The target is a DUF3421 domain-containing protein from Calicophoron daubneyi.

Target sequence: MGLTWESDSDGHVPDNAISVGDGVYVARMRQSGDLIPGKVVPDNDKAYCCYGGREYEHTRYEVLCNEGSRRYDWVADSDGHVPDDAVEAGRSSQGDKIYIARSRINGEPVVGKVQDGLDCAYFPYGGEEHVKTNYEVLVTRD

Starting antibody Fv, with heavy (H:) and light (L:) chains each numbered sequentially: VH: EVQLQQSGPELVQPGASVKISCKTSGYDFTRYWMHWVKQSHGKSLEWIGGIHPKFDFISYKQSFKDKATLTVDKSSSTAYMELNSLTSEDSAVYYCATKKLKYWGQGTLVTVSA VL: DILLTQSPAILSVSPGERVSFSCRASQSIDIDLHWFQQRINGSPRLLIEYATKLASGIPSRFSGSGSGTDFTLTINSVESEDIADYYCQQSDQFPWTFGSGTKLEIK

The two are predicted to dock like this:
């Protein structure tokens, strides 16, 4: 098996966790009825996601891990679009699929979401939900 | 074809309020942010803020946070901006724009007179 | 807020000349820089998105280049209908911001 979601807490990440650099890893967590990808920052003992204009802190979450040498990549996309092989990380309470996005804010790597039916990617940073029209999406290769 | 049709020009007195409409057609209104932009005579463009119709998620430039109020009516695919406590500094053309500023309304002239 | 500085304020050229417009950002915005044309009494018109991508329906004489903090819009051979104000705009983060504009005049 390639990519897996592993439970963890309090800033911990399992072996083979997928990093986006600078001690930031890919996570997902439930917020307001949605299952939302975001980031875990071990140095802060917390994970983060965004919803409704705000950043939310979580001490329990799932971390994306590559236990089998499954090929994956980060592919540029824009305007709410995702490539065909994009990893589905979660769903909104309305059933919309949610995919994993990364970008940089003030030079710092961030992980957030692109949701079906919306036109932007959304990132947790600095207590707020940040909106970007250009981003990279996690895809599987093969 | 995407169209954004704004309400007509407004001549108002200082201290009054105005509500500008932006009626849309030709695309999925609920998928895209609607943005509002101010252009004072002889000056550059200034982003006021945006609203996402699906979640009523709103972001304002700080200088407009107490000046402008953005709303939407999904049933009519129409966005609104209300400007309050008008002064001569608010005299400008105001635009709505969507799809990452690709499609623009025709502009609404607001003139604040003594 | 991210400041966009456009230079020069006015470009005055003859028809057929190549002209370039400069836009500098106060911090890196990667490729999240867009160019607009505004003719007198008109709404802004998107020319270039994401620094280099020509928008639909825009003539191929327009092109864009740059990334990070320094960006350029180029008109390869200026035509009389290109008389307008030109603005850059960043979408890296809210609040979105515009440059002060460059006015293109034809001699």
């Amino acid at each position: 098996m390639g990519l897996t979601w592993e439970s963890d807490s309090d800033g911990h990440v399992p072996d083979n966790a997928i990093s986006v650099g600078d001690g930031v890893y890919v996570a997902r967590m439930r917020q307001s009825g949605d299952l939302i990808p975001g980031k875990v920052v071990p140095d802060n003992d917390k994970a983060y996601c965004c919803y409704g204009g705000r950043e939310y802190e979580h001490t329990r979450y799932e971390v994306l891990c590559n236990e089998g040498s499954r090929r994956y990549d980060w592919v540029a996309d824009s305007d709410g679009h995702v490539p065909d092989d994009a990893v589905e990380a979660g769903r909104s309470s309305q059933g919309d699929k949610i995919y994993i996005a990364r970008s940089r804010i003030n030079g710092e790597p961030v992980v957030g979401k692109v949701q079906d039916g919306l036109d932007c990617a959304y990132f947790p940073y600095g207590g707020e939900e940040h909106v970007k029209t250009n981003y990279e999406v996690l895809v599987t290769r093969d | 074809e995407v169209q954004l049709q704004q309400s007509g020009p407004e001549l108002v007195q200082p201290g009054a309020s105005v509500k500008i409409s932006c009626k849309t057609s030709g695309y999925d209104f609920t998928r895209y942010w609607m943005h509002w932009v101010k252009q004072s005579h002889g000056k550059s463009l200034e982003w006021i803020g945006g609203i996402h119709p699906k979640f009523d998620f709103i972001s304002y430039k700080q200088s407009f946070k107490d000046k402008a109020t953005l709303t939407v009516d999904k049933s009519s695919s129409t966005a609104y901006m209300e400007l309050n406590s008008l002064t001569s500094e608010d005299s400008a053309v105001y635009y709505c724009a969507t799809k990452k500023l690709k499609y623009w309304g025709q502009g609404t002239l607001v003139t604040v007179s003594a | 807020d991210i400041l966009l500085t456009q230079s020069p304020a006015i470009l005055s050229v003859s028809p057929g000349e190549r002209v370039s417009f400069s836009c500098r950002a106060s911090q890196s915005i990667d490729i999240d820089l867009h160019w607009f044309q505004q003719r007198i009494n008109g709404s802004p018109r998107l020319l270039i998105e994401y620094a280099t991508k020509l928008a639909s329906g825009i003539p191929s004489r327009f092109s864009g280049s740059g990334s990070g903090t320094d960006f350029t819009l180029t008109i390869n051979s200026v035509e009389s209908e290109d008389i307008a104000d030109y603005y850059c705009q960043q979408s890296d983060q809210f609040p979105w911001t515009f440059g002060s504009g460059t006015k293109l005049e034809i001699k």

All structures and changes in binding described here are computed predictions, not measurements.

The first mutant is H:K54L, in CDR-H2, where H:Lys54 forms a salt bridge with target Asp96 and packs against target Leu118. Predicted affinity increases, and this becomes the best design so far. The leucine only grazes Leu118, while L:Gln27 loses a hydrogen bond to target Asn106 and L:Tyr50 stops packing against target Thr133. These contacts do not explain the gain, though they suggest that the lysine's salt bridge was worth little.

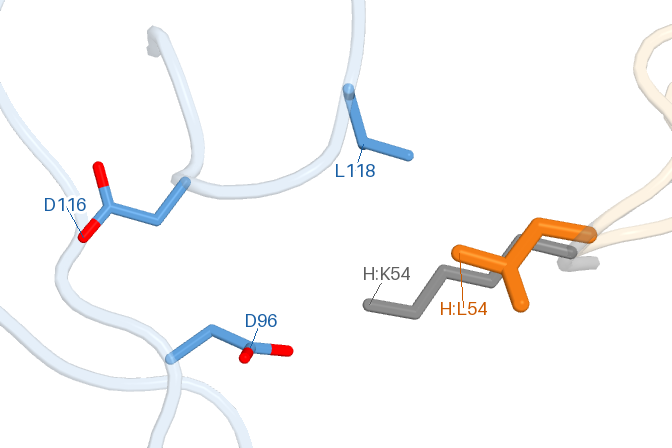
H:K54L beside target Asp96, Asp116 and Leu118, with the old side chain in gray, the new one in orange and target residues in blue. The close-ups each come from a single predicted structure, whose polar contacts are dashed; only those that persist from model to model count as bonds in the text.

With H:Leu54 carried forward, the next mutation is L:S91V in CDR-L3. The serine makes a hydrogen bond to target Thr133. The mutant is predicted to bind much more weakly and is dropped. No reliable pose emerges, so the valine's contacts are unknown. Valine has no polar group on its side chain, and a plausible inference is that this spot needs one.

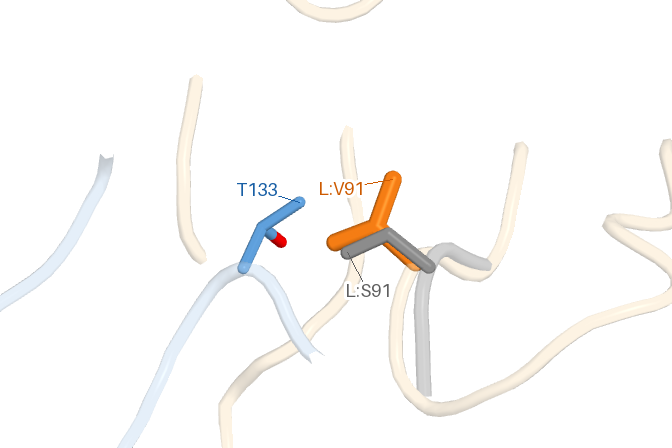
L:S91V beside target Thr133.

Further along CDR-L3 comes L:D92L + L:Q93K. L:Asp92 holds target Lys132 through a salt bridge and a backbone hydrogen bond, whereas L:Gln93 only brushes target Val131. Computed binding goes down sharply, and neither mutation is kept. The complex cannot be modelled with confidence. Removing an acid and adding a base near a target lysine is probably unfavorable, but the effects of the two mutations cannot be separated.

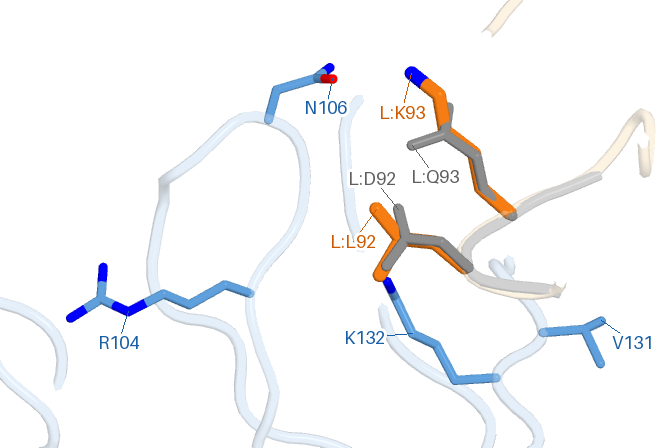
L:D92L + L:Q93K, laid onto the earlier design's pose, with target Arg104, Asn106, Val131 and Lys132.

L:Y50T changes a CDR-L2 tyrosine that packs against target Ser78 and Asn134 and hydrogen-bonds to target Asp79 and Thr133, including the latter's backbone. The mutation is predicted to be severely damaging, so the tyrosine stays. Again the pose is uncertain. Threonine also carries a hydroxyl, but it probably cannot reach the same partners or replace the broad surface of the ring.

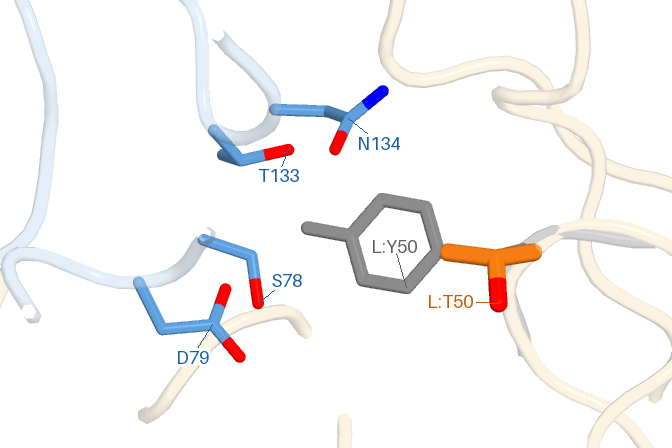
L:Y50T, laid onto the earlier design's pose, with target Ser78, Asp79, Thr133 and Asn134.

In CDR-H3, H:K100R exchanges one basic residue for another. In the best design so far, the lysine rests against target Thr133 but lacks the salt bridge to target Asp79 that it had in the starting model. Predicted binding is stronger, and H:Arg100 joins H:Leu54. The arginine keeps the Thr133 contact and pairs with Asp79. Its longer reach and flat guanidinium group, well shaped to meet a carboxylate, probably make that pairing easier.

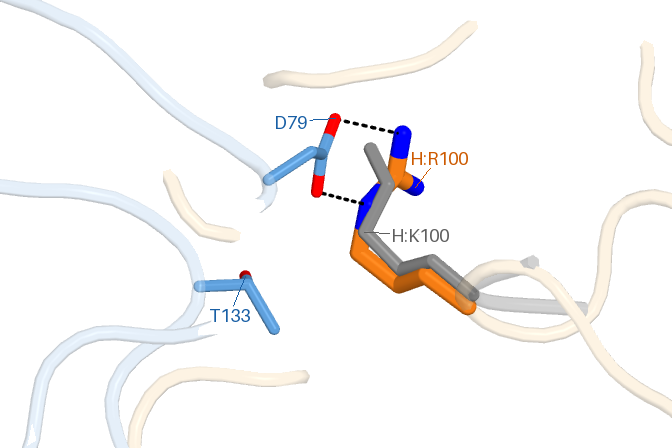
H:K100R beside target Asp79 and Thr133.

H:H52M + L:S91T alters both chains. H:His52, in CDR-H2, hydrogen-bonds to target Asp119, and L:Ser91 to target Thr133. Predicted affinity increases greatly, and both mutations enter the best design so far. The methionine gives up the polar contact and packs against target Leu118, while the threonine preserves the bond to Thr133. H:Arg31 leaves target Gly117 and gains a salt bridge to target Asp96 and a hydrogen bond to the backbone of target Asp116. H:Leu54 now also lies against target Gln94.

Better hydrophobic packing around Leu118 and the repositioned arginine may both contribute, although neither mutation can be credited alone. Threonine is close to valine in shape, so the contrast with L:S91V supports the value of a polar group at L:91.

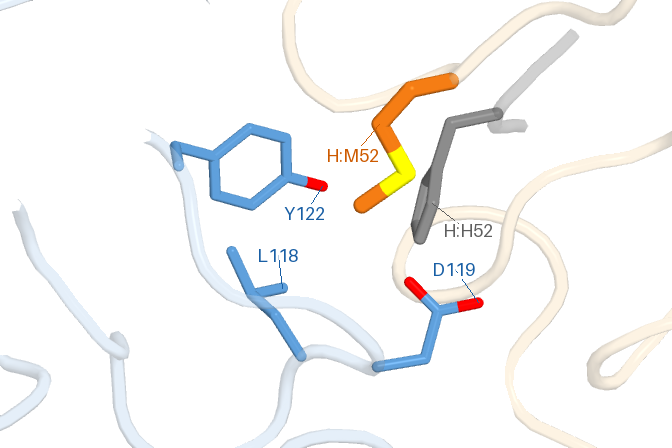
H:H52M beside target Leu118, Asp119 and Tyr122.

The next mutant is H:R31G + H:F55I. H:Arg31, in CDR-H1, engages target Asp96, Asp116 and Leu118, and H:Phe55, in CDR-H2, packs against target Tyr51 and Leu118. Computed binding goes down, and the pair is set aside. Glycine makes only glancing contact with target Gly117, Leu118 and Asp119, while isoleucine keeps Leu118 but loses Tyr51. H:Leu54 and H:Phe57 lose their respective contacts with target Gln94 and Gly52. In the light chain, L:Gln27 regains its bond to target Asn106, and L:Glu49 no longer sits close to the like-charged target Asp79. The missing arginine is a likely cause of the decline, but the isoleucine may share the blame.

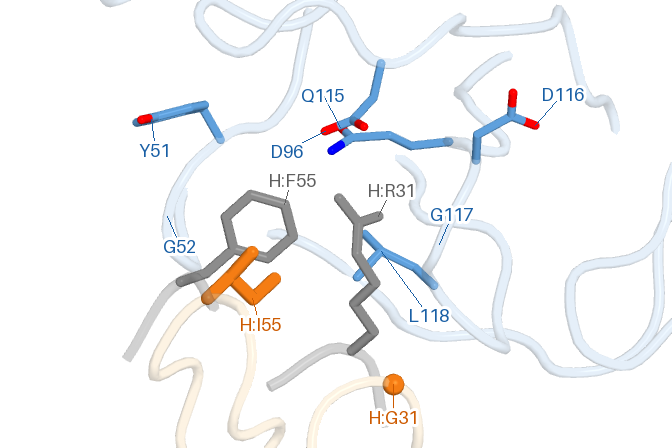
H:R31G + H:F55I with target Tyr51, Gly52, Asp96, Asp116 and Leu118 among the surrounding residues.

H:F55L changes only the phenylalanine that lies against target Tyr51 and Leu118. It is predicted to be tolerated, with no clear gain, so the best design so far keeps H:Phe55. Leucine retains Leu118 and trades Tyr51 for target Tyr122; nearby, H:Arg31 picks up target Gly117 and H:Phe57 loses target Gly52. A hydrophobic side chain seems able to serve here without being aromatic. That points toward H:R31G in the previous mutant, although isoleucine branches differently and need not behave like leucine.

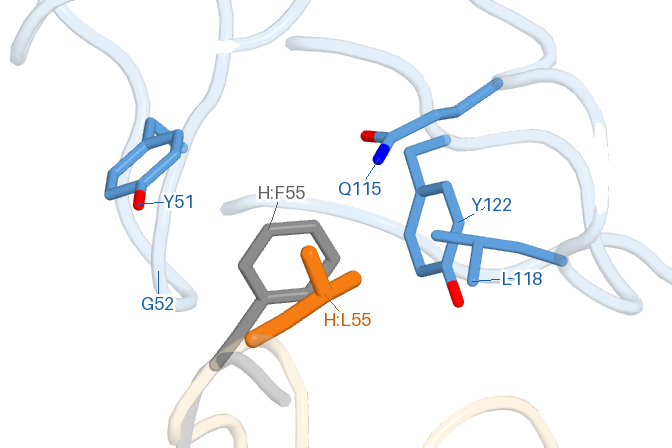
H:F55L with target Tyr51, Gly52, Gln115, Leu118 and Tyr122.

H:Y32M replaces a CDR-H1 tyrosine that packs against target Asp119. Predicted affinity is essentially unchanged, and the mutation is not adopted. Methionine packs against the same aspartate, and H:Arg31 adds a contact with target Gly117. The position apparently supplies surface that a flexible side chain can provide about as well as a ring.

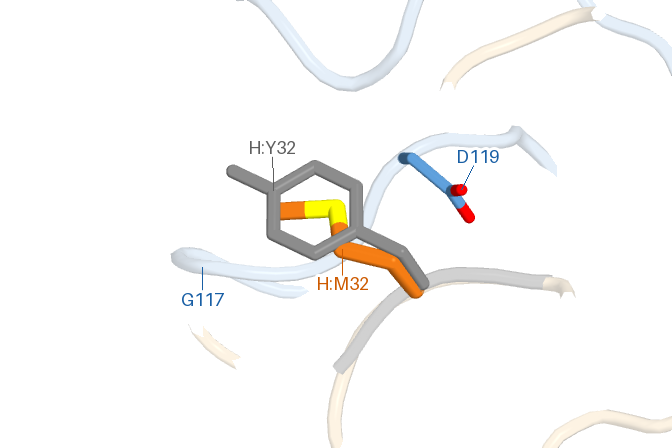
H:Y32M beside target Gly117 and Asp119.

H:R31N puts a short amide in place of the arginine that pairs with target Asp96, bonds to the backbone of target Asp116 and packs against target Leu118. This mutant is predicted to bind far more weakly and is discarded. Asparagine instead lies against target Gly117 and hydrogen-bonds to its backbone, while H:Leu54 loses both target Gln94 and Leu118. A short, neutral side chain probably cannot replace the arginine's reach and charge, and the neighboring packing seems to suffer with it.

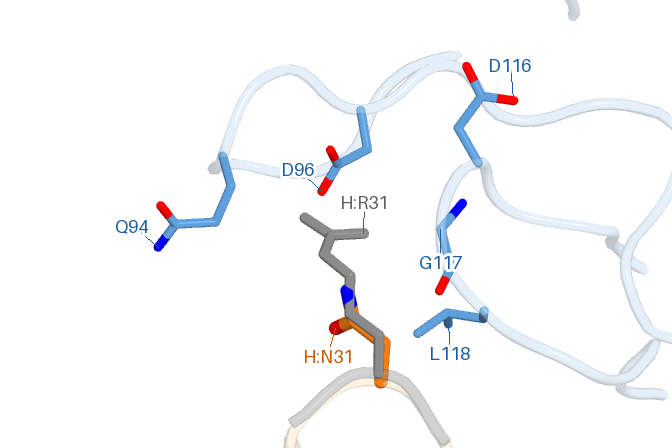
H:R31N with target Gln94, Asp96, Asp116, Gly117 and Leu118.

In CDR-L1, L:D32P removes an aspartate that hydrogen-bonds to target Asn134. Computed binding stays about level, and the mutation is not carried forward. Proline packs against Asn134 instead, and L:Thr91 gains packing against target Thr133. Either the hydrogen bond contributes little or the new packing makes up for it.

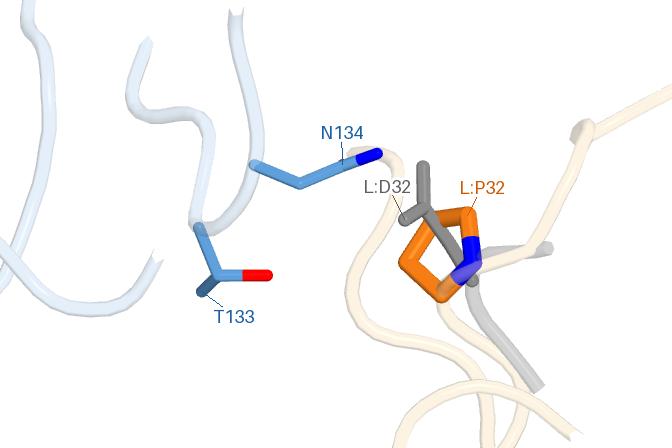
L:D32P beside target Thr133 and Asn134.

L:D32S places a small hydroxyl side chain at the same position, where the aspartate bonds to target Asn134. This mutation is predicted to be tolerated, and L:Asp32 again remains. Serine maintains the hydrogen bond. Taken with proline, it suggests that the negative charge is dispensable and that either polar or nonpolar contact will do.

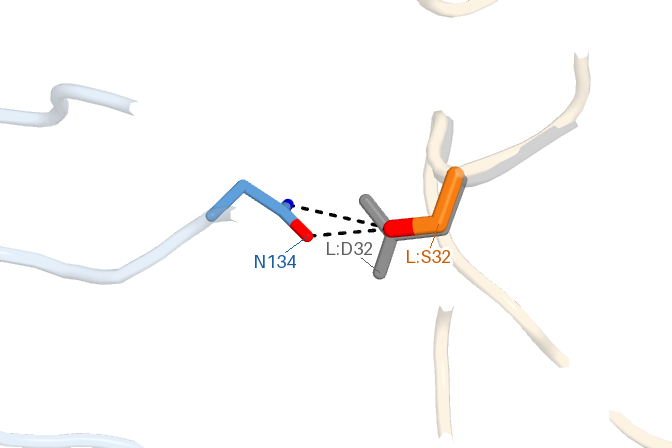
L:D32S beside target Asn134.

H:R31H returns to the arginine that contacts target Asp96, Asp116 and Leu118. Predicted binding is weaker, so the arginine is retained. Histidine packs against target Gly117 and Leu118 but makes neither the salt bridge nor the backbone hydrogen bond. H:Met52 and H:Leu54 both lose Leu118, and H:Leu54 also loses target Gln94. Histidine is shorter and mostly uncharged at neutral pH, so it likely shares the shortcomings of glycine and asparagine. The contacts do not clearly explain why asparagine fares worst.

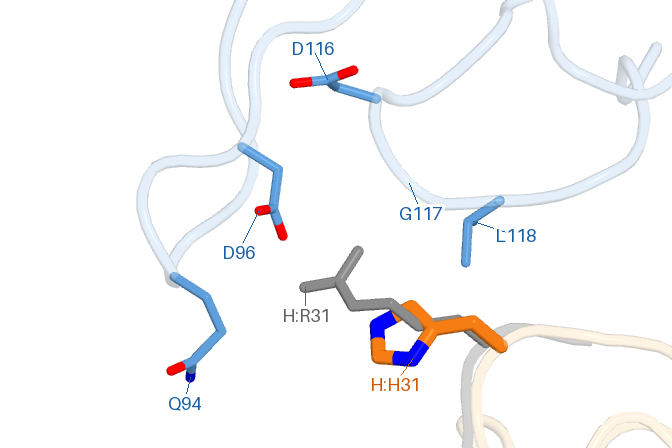
H:R31H with target Gln94, Asp96, Asp116, Gly117 and Leu118.

L:T91R introduces a long, basic side chain where threonine hydrogen-bonds to target Thr133. Predicted affinity hardly moves, and the threonine stays. The arginine packs against Thr133 and forms a salt bridge with target Asp79. H:Arg100 gains packing against target Asp79 and Asp119, and H:Phe55 against target Tyr122. However, H:Trp33 loses its backbone bond to Asp119, L:Asp32 its bond to target Asn134, and L:Trp96 its contact with Thr133. Gains and losses plausibly cancel. Serine, threonine and arginine each find a polar partner from this position, which a valine side chain cannot do.

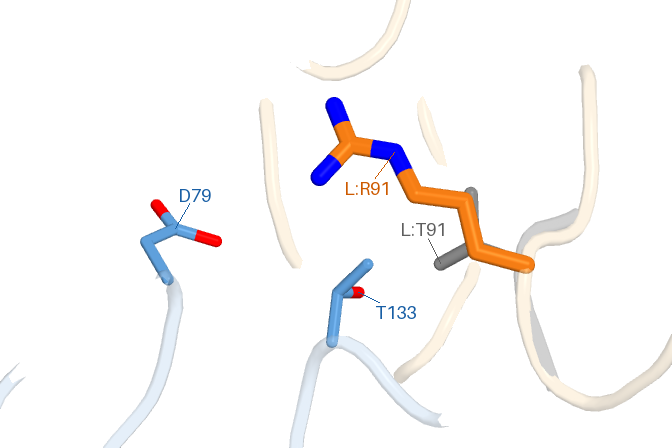
L:T91R beside target Asp79 and Thr133.

The best design overall carries H:H52M + H:K54L + H:K100R + L:S91T. Its interface is modelled with confidence, and it is predicted to bind much more tightly than the starting antibody.

Final sequence: VH: EVQLQQSGPELVQPGASVKISCKTSGYDFTRYWMHWVKQSHGKSLEWIGGIMPLFDFISYKQSFKDKATLTVDKSSSTAYMELNSLTSEDSAVYYCATKRLKYWGQGTLVTVSA VL: DILLTQSPAILSVSPGERVSFSCRASQSIDIDLHWFQQRINGSPRLLIEYATKLASGIPSRFSGSGSGTDFTLTINSVESEDIADYYCQQTDQFPWTFGSGTKLEIK

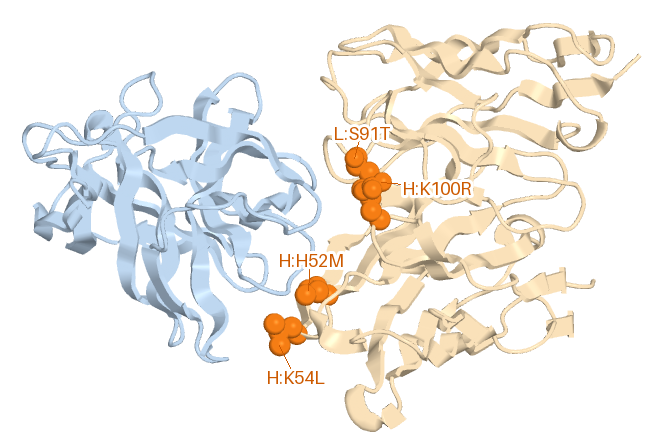
The whole final complex, with the target in pale blue, the binder in pale orange and the side chains that differ from the start as orange spheres.

For this target, the predictions favor arginine at H:31 and H:100, reaching target Asp96 and Asp79 respectively. Around target Leu118 they favor hydrophobic side chains: methionine at H:52 (tested only alongside L:S91T), leucine at H:54, and phenylalanine or leucine at H:55. H:Trp33 and H:Phe57 cover target Tyr122 and Val131, though neither was varied.

On the light chain, the predictions favor tyrosine at L:50 and a polar residue such as threonine at L:91, both facing target Thr133, and probably an acid at L:92 opposite target Lys132. H:32 and L:32 accept the substitutions tried, without gain. The changes to avoid, on these predictions, are short, neutral residues at H:31, threonine in place of L:Tyr50, valine at L:91, and the combination L:D92L + L:Q93K.